# A minibinder against the Bacillus mycoides head-tail connector protein

The starting design, a 73-residue minibinder, lays its second and third helices and the loop between them against a largely helical surface of the head-tail connector protein from Bacillus mycoides.

Target sequence: MKDMLLQDVKSRLRITWDDEDAQLIKTIERGKAYLQNLCGTSFSFEQEDQVKQLLIERCRYEYNNALEDFEKNFRGELQRFIIDAALKERSKNETIQRNIS

Starting design: DNMTLEELKKKLDELEPIIKEVAPDNILIQALRFALYRLIDAIENGKPVSMDIAEGQYDVLKKEVEEEKKKKQ

Co-folded model of the target and the binder:
Amino acid sequence: MKDMLLQDVKSRLRITWDDEDAQLIKTIERGKAYLQNLCGTSFSFEQEDQVKQLLIERCRYEYNNALEDFEKNFRGELQRFIIDAALKERSKNETIQRNIS
Amino acid sequence: DNMTLEELKKKLDELEPIIKEVAPDNILIQALRFALYRLIDAIENGKPVSMDIAEGQYDVLKKEVEEEKKKKQ
């Protein structure tokens, strides 16, 4: 199975070697968990969208031992990401409510 | 980071009656409320969510509530 996400992360980091693949996979899984916990939902991370780009950038920050700076530098994008997910949930719930009342 | 989770929860409790008064049907404000409660729940359950993110969402929520309050005057 081709892992496009690992390849995308390696491309962003300009990594051409495979020796760190196991550690990069763990970094990716931690980033997925982080972003999913922010929104209380799961993502595939297969779409070329904001959540995938946030994952890739978080992986870059962690790889460069700069993870403590990620939230500061991406605060606006993270806030918008959280808000957009909450709006999607409210819109789904409001559609159900509208049909009842 | 200057705020504890307990302090954030108290600030949100103080904001709740204002939200009910000025923005009970405001979709954006209610989504911001929902997002903040989810972040608080994640922090309480030991998930990797920082207080800095939760505080930032509270600041956005408070700003939106104050703006809505001005529109109602």

From helix 2, binder A31, L32 and L39 cover the target's nonpolar A86, L87, I83 and L38. In the loop, binder V49 rests on target N37 and L38, and binder S50 hydrogen-bonds to target E71. From helix 3, binder I53 and Q57 reach target L78, Q79 and I82.

All structures and binding effects described here are computed, not measured. Each candidate is made from the best design so far, the current lead, and compared with it.

## Helix 2 and the loop

The first candidate, L39→M in helix 2, comes out behind in the prediction. Both side chains lie against target L38, so the contacts do not explain the loss, though flexible methionine may fit less snugly than leucine.

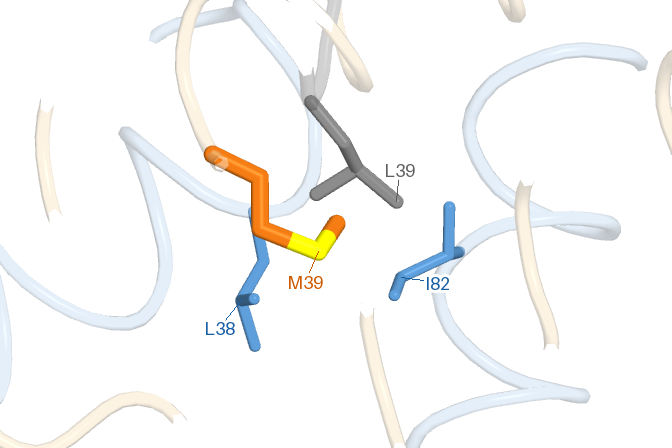
Binder L39→M beside target L38 and I82, with the old side chain gray, the new one orange and target residues blue. Only one of the repeated predictions is pictured each time, with dashes for its possible hydrogen bonds; only those that persist from model to model count as bonds in the text.

With F34→L + V49→I, in helix 2 and the loop, predicted affinity rises. Binder F34 lay against target E89, whereas L34 only grazes target A86. Binder I49 keeps valine's partners, target N37 and L38, while offering more nonpolar surface. Elsewhere, binder R38 gains a salt bridge to target E89, and binder I53 leaves target L78. Either replacement could be responsible, and both pass into the new lead.

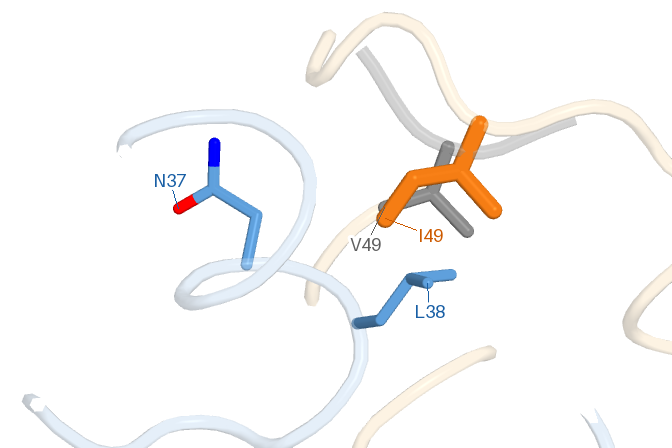
Binder V49→I with target N37 and L38.

The helix 2 pair L28→H + A42→P gives a poorer predicted binder. Binder L28 brushed target I83 and L87, and histidine brushes only I83, while proline increases the contact of position 42 with target N37. Proline may strain the helix, or histidine may suit its nonpolar neighbors poorly, but the effects cannot be separated.

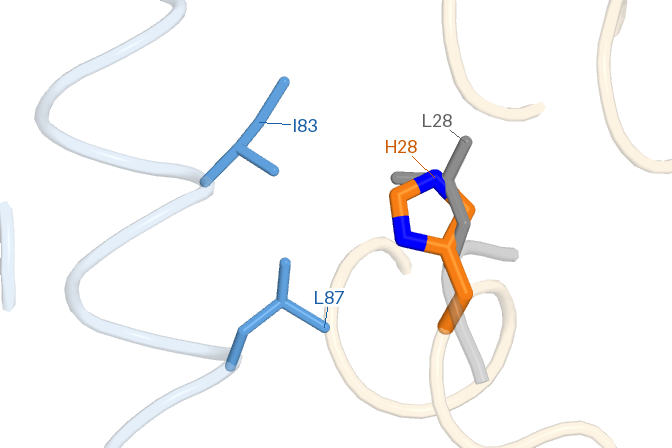
Binder L28→H with target I83 and L87.

In the loop, I49→T makes predicted affinity fall sharply. Isoleucine sat against target N37 and L38, but threonine only skims target Y34, L38 and E71. Some contacts form elsewhere, yet binder K47 leaves target N37, and binder G56 and Q57 lose their hydrogen bonds to target Q79. A smaller, polar side chain probably seats the loop less securely.

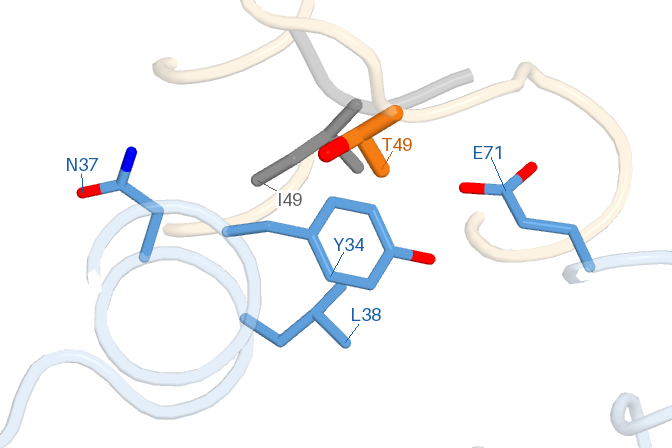
Binder I49→T with target Y34, N37, L38 and E71.

A31→S, in helix 2, comes out behind in the prediction. Alanine contacts target A86 and L87, serine keeps only A86, and binder Q30 loses its hold on target R90. A hydroxyl is plausibly costly to bury against this nonpolar patch.

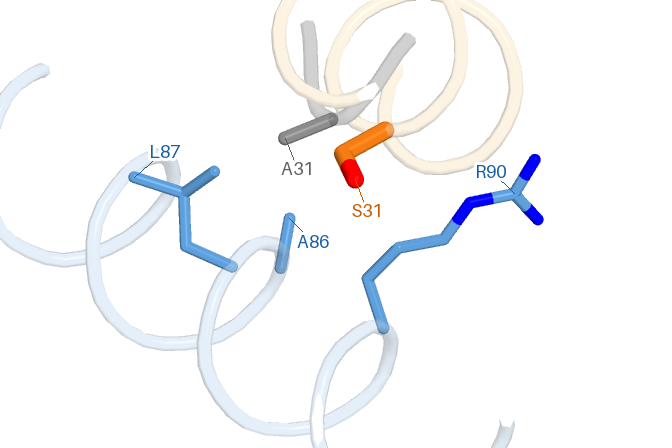
Binder A31→S with target A86, L87 and R90.

The candidate I27→K + I49→Y, spanning helix 2 and the loop, is a much poorer predicted binder. In the current lead, I27 lightly touches target L87 and R90, and I49 rests on target N37 and L38. The candidate cannot be placed reliably on the target, so its contacts are unknown. Tyrosine may be too bulky, but lysine could also contribute.

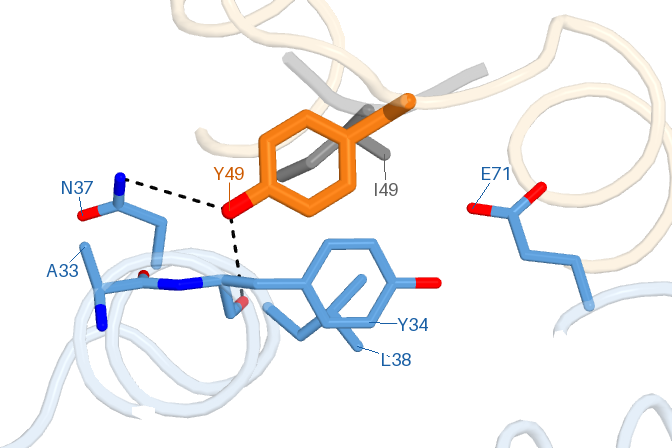
Binder I49→Y with target Y34, N37, L38 and E71.

## Helix 3 and the adjoining loop

With Q57→A in helix 3, predicted affinity falls steeply. Glutamine hydrogen-bonded to the backbone of target Q79 and leaned on target I82, whereas alanine scarcely reaches Q79. Binder I53 regains target L78, apparently too little to make up for the missing side chain.

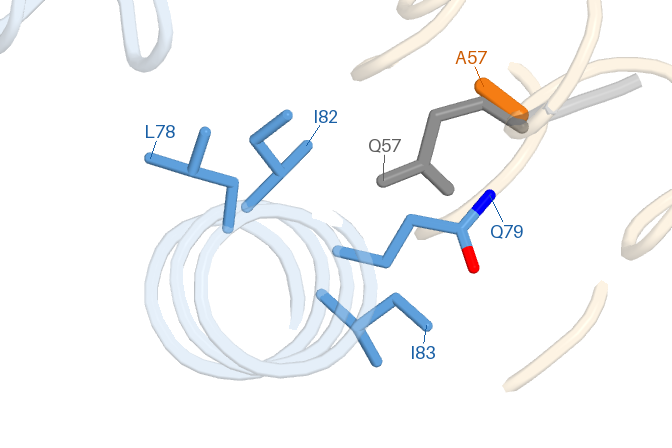
Binder Q57→A with target L78, Q79, I82 and I83.

At the same position, Q57→I comes out ahead in the prediction. Isoleucine lies against target I82 and I83, while the hydrogen bonds from binder Q57 and G56 to target Q79 disappear. Together with the alanine result, this suggests that those bonds are dispensable if enough nonpolar bulk fills the site. I57 joins the lead.

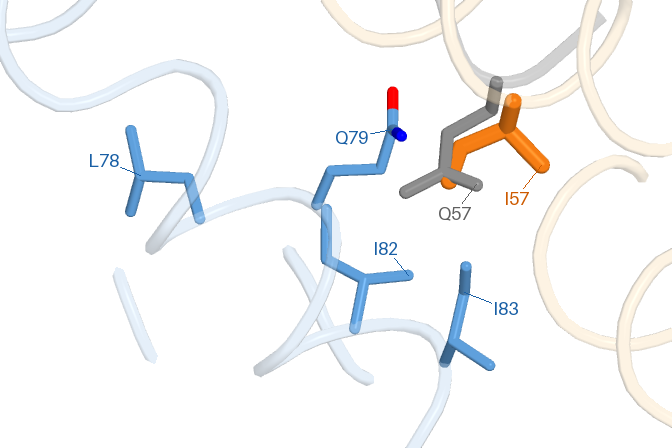
Binder Q57→I with target L78, Q79, I82 and I83.

The loop replacement S50→G yields a better predicted binder. Serine's hydrogen bond to target E71 gives way to one from the glycine backbone, and binder V60 now meets target I83. Glycine's conformational freedom may let the loop and helix 3 settle more comfortably. This candidate becomes the current lead.

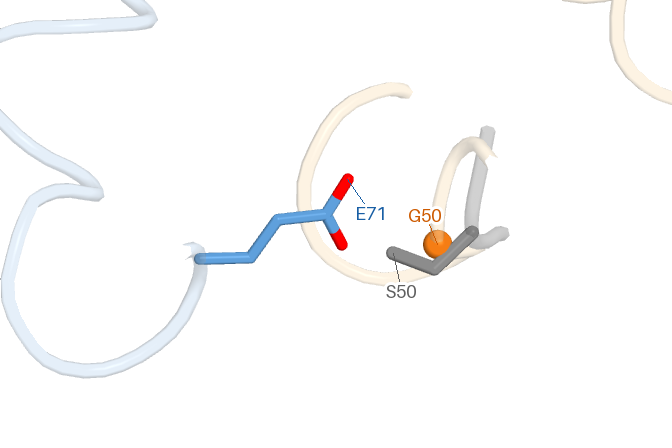
Binder S50→G with target E71.

## Across the helical face

I27→F, in helix 2, leaves predicted affinity about the same. Isoleucine contacts target R90, while phenylalanine also reaches target L87, S91 and E94 and adds a backbone hydrogen bond to R90. Extra contact on this mostly polar edge seems to be worth little, and the lead keeps I27.

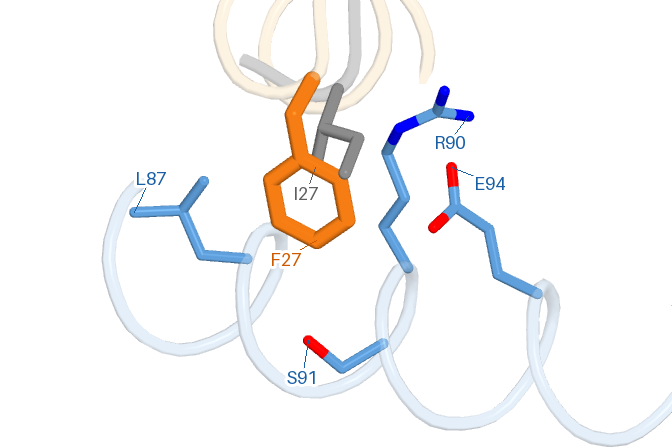
Binder I27→F with target L87, R90, S91 and E94.

Further along helix 2, A35→I comes out behind in the prediction. Alanine hardly touched target I82 and A86, and isoleucine presses on both and on I83. However, binder A31 loses target A86 and L87, and binder R38, though gaining contact with target C39, loses its salt bridge to target E89. The larger side chain probably acts as a wedge.

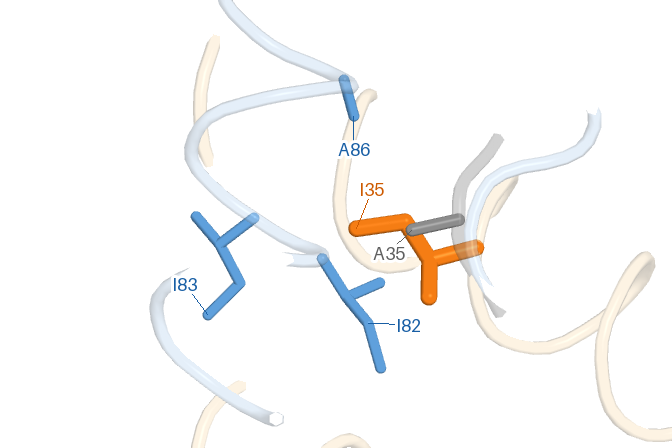
Binder A35→I with target I82, I83 and A86.

One turn later, L39→V makes a far poorer predicted binder. Leucine spans target L38 and I82, but the shorter valine reaches only I82, and it also suits helices less well. Since methionine touched L38 and still fell behind, both reach and shape appear to matter.

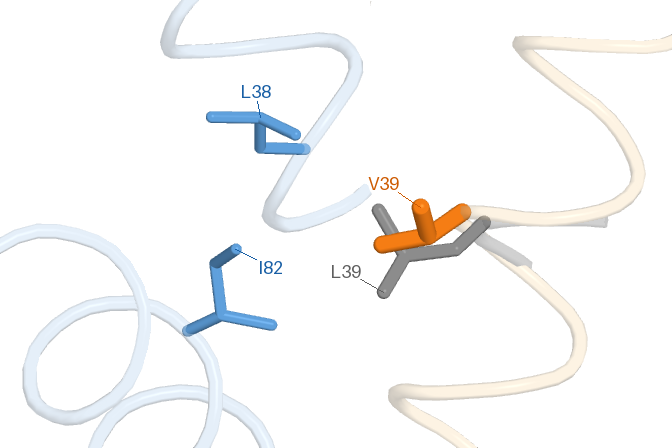
Binder L39→V with target L38 and I82.

L34→R, also in helix 2, finishes about level with the current lead in the prediction. Leucine only grazed target E89, whereas arginine hydrogen-bonds to the backbone of target A86, and binder V60 loses target I83. These changes may cancel, or the position may matter little. L34 stays.

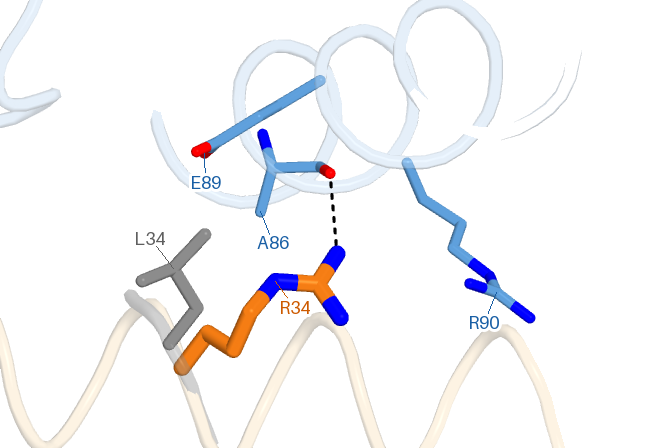
Binder L34→R with target A86, E89 and R90.

For G50→S + I57→T, in the loop and helix 3, predicted affinity falls a long way. Serine again hydrogen-bonds to target E71 in place of the glycine backbone. Threonine exchanges isoleucine's packing against target Q79, I82 and I83 for hydrogen bonds to Q79, while binder R38 and V60 lose their packing against target G40 and I83, respectively. Restoring serine undoes an earlier gain, and the lost nonpolar cover at position 57 probably adds to the cost.

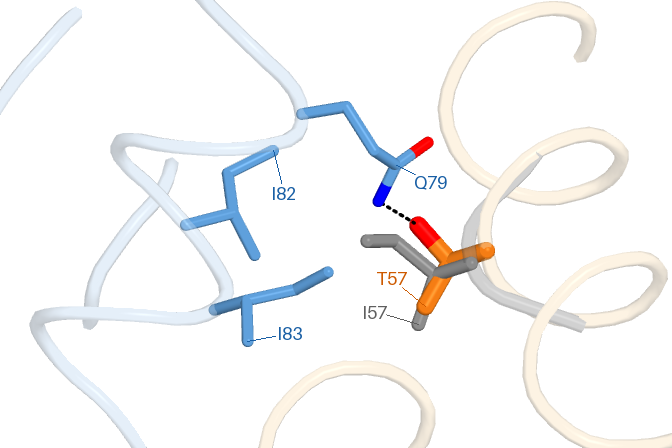
Binder I57→T with target Q79, I82 and I83.

R38→Y, in helix 2, is a poorer predicted binder. Tyrosine still rests on target G40 but lacks arginine's hydrogen bond to the backbone of target C39 and its salt bridge to target E89. Binder V60 also parts from target I83. A neutral ring seems a weak substitute for a long, positively charged side chain here.

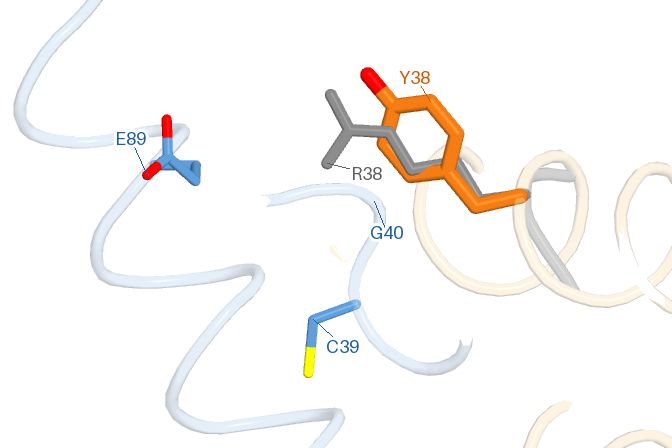
Binder R38→Y with target C39, G40 and E89.

With L32→Y + V60→S, in helices 2 and 3, predicted affinity is essentially unchanged. Tyrosine keeps leucine's contact with target I83, while serine gives up valine's and finds no steady partner. Binder L34 gains target A86, and binder I57 loses target I82. The replacements may each be neutral or may offset one another, and neither is kept.

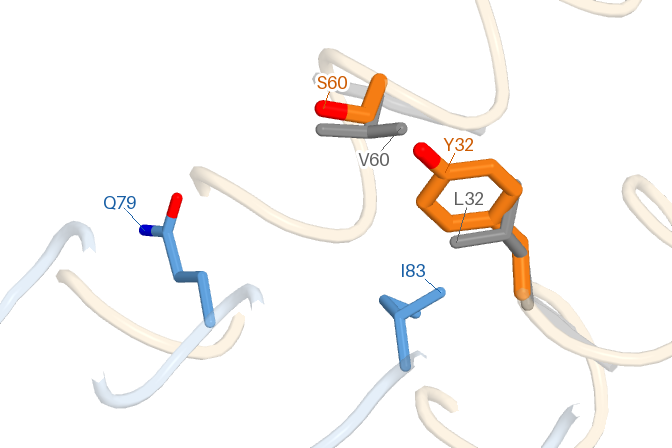
Binder L32→Y + V60→S with target Q79 and I83.

## The whole interface

The best design overall carries F34→L + V49→I + S50→G + Q57→I. It comes out far ahead of the start in the prediction, and its interface is modelled with confidence.

Final design: DNMTLEELKKKLDELEPIIKEVAPDNILIQALRLALYRLIDAIENGKPIGMDIAEGIYDVLKKEVEEEKKKKQ

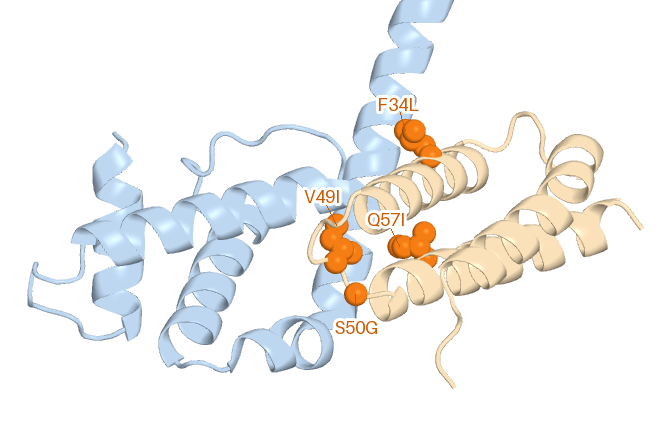
The final complex, with the target pale blue, the binder pale orange and side chains that differ from the start as orange spheres.

The predictions favor a binder that covers target L38, I82 and I83 with well-fitted aliphatic side chains: leucine at binder position 39 and isoleucine at 49 and 57. Where helix 2 passes close to target A86, they favor alanine at binder positions 31 and 35. Around this nonpolar center, they prefer binder R38, which reaches target E89 and the backbone of C39, and binder G50, whose backbone bonds to target E71.

They disfavor small or short polar side chains in place of binder I49 and I57, a shorter or more flexible one at 39, a hydroxyl at 31, added bulk at 35 and a neutral ring at 38. New contacts from binder positions 27 and 34 bring no clear predicted gain, so fit at the center appears to matter more than extra contact at the edge.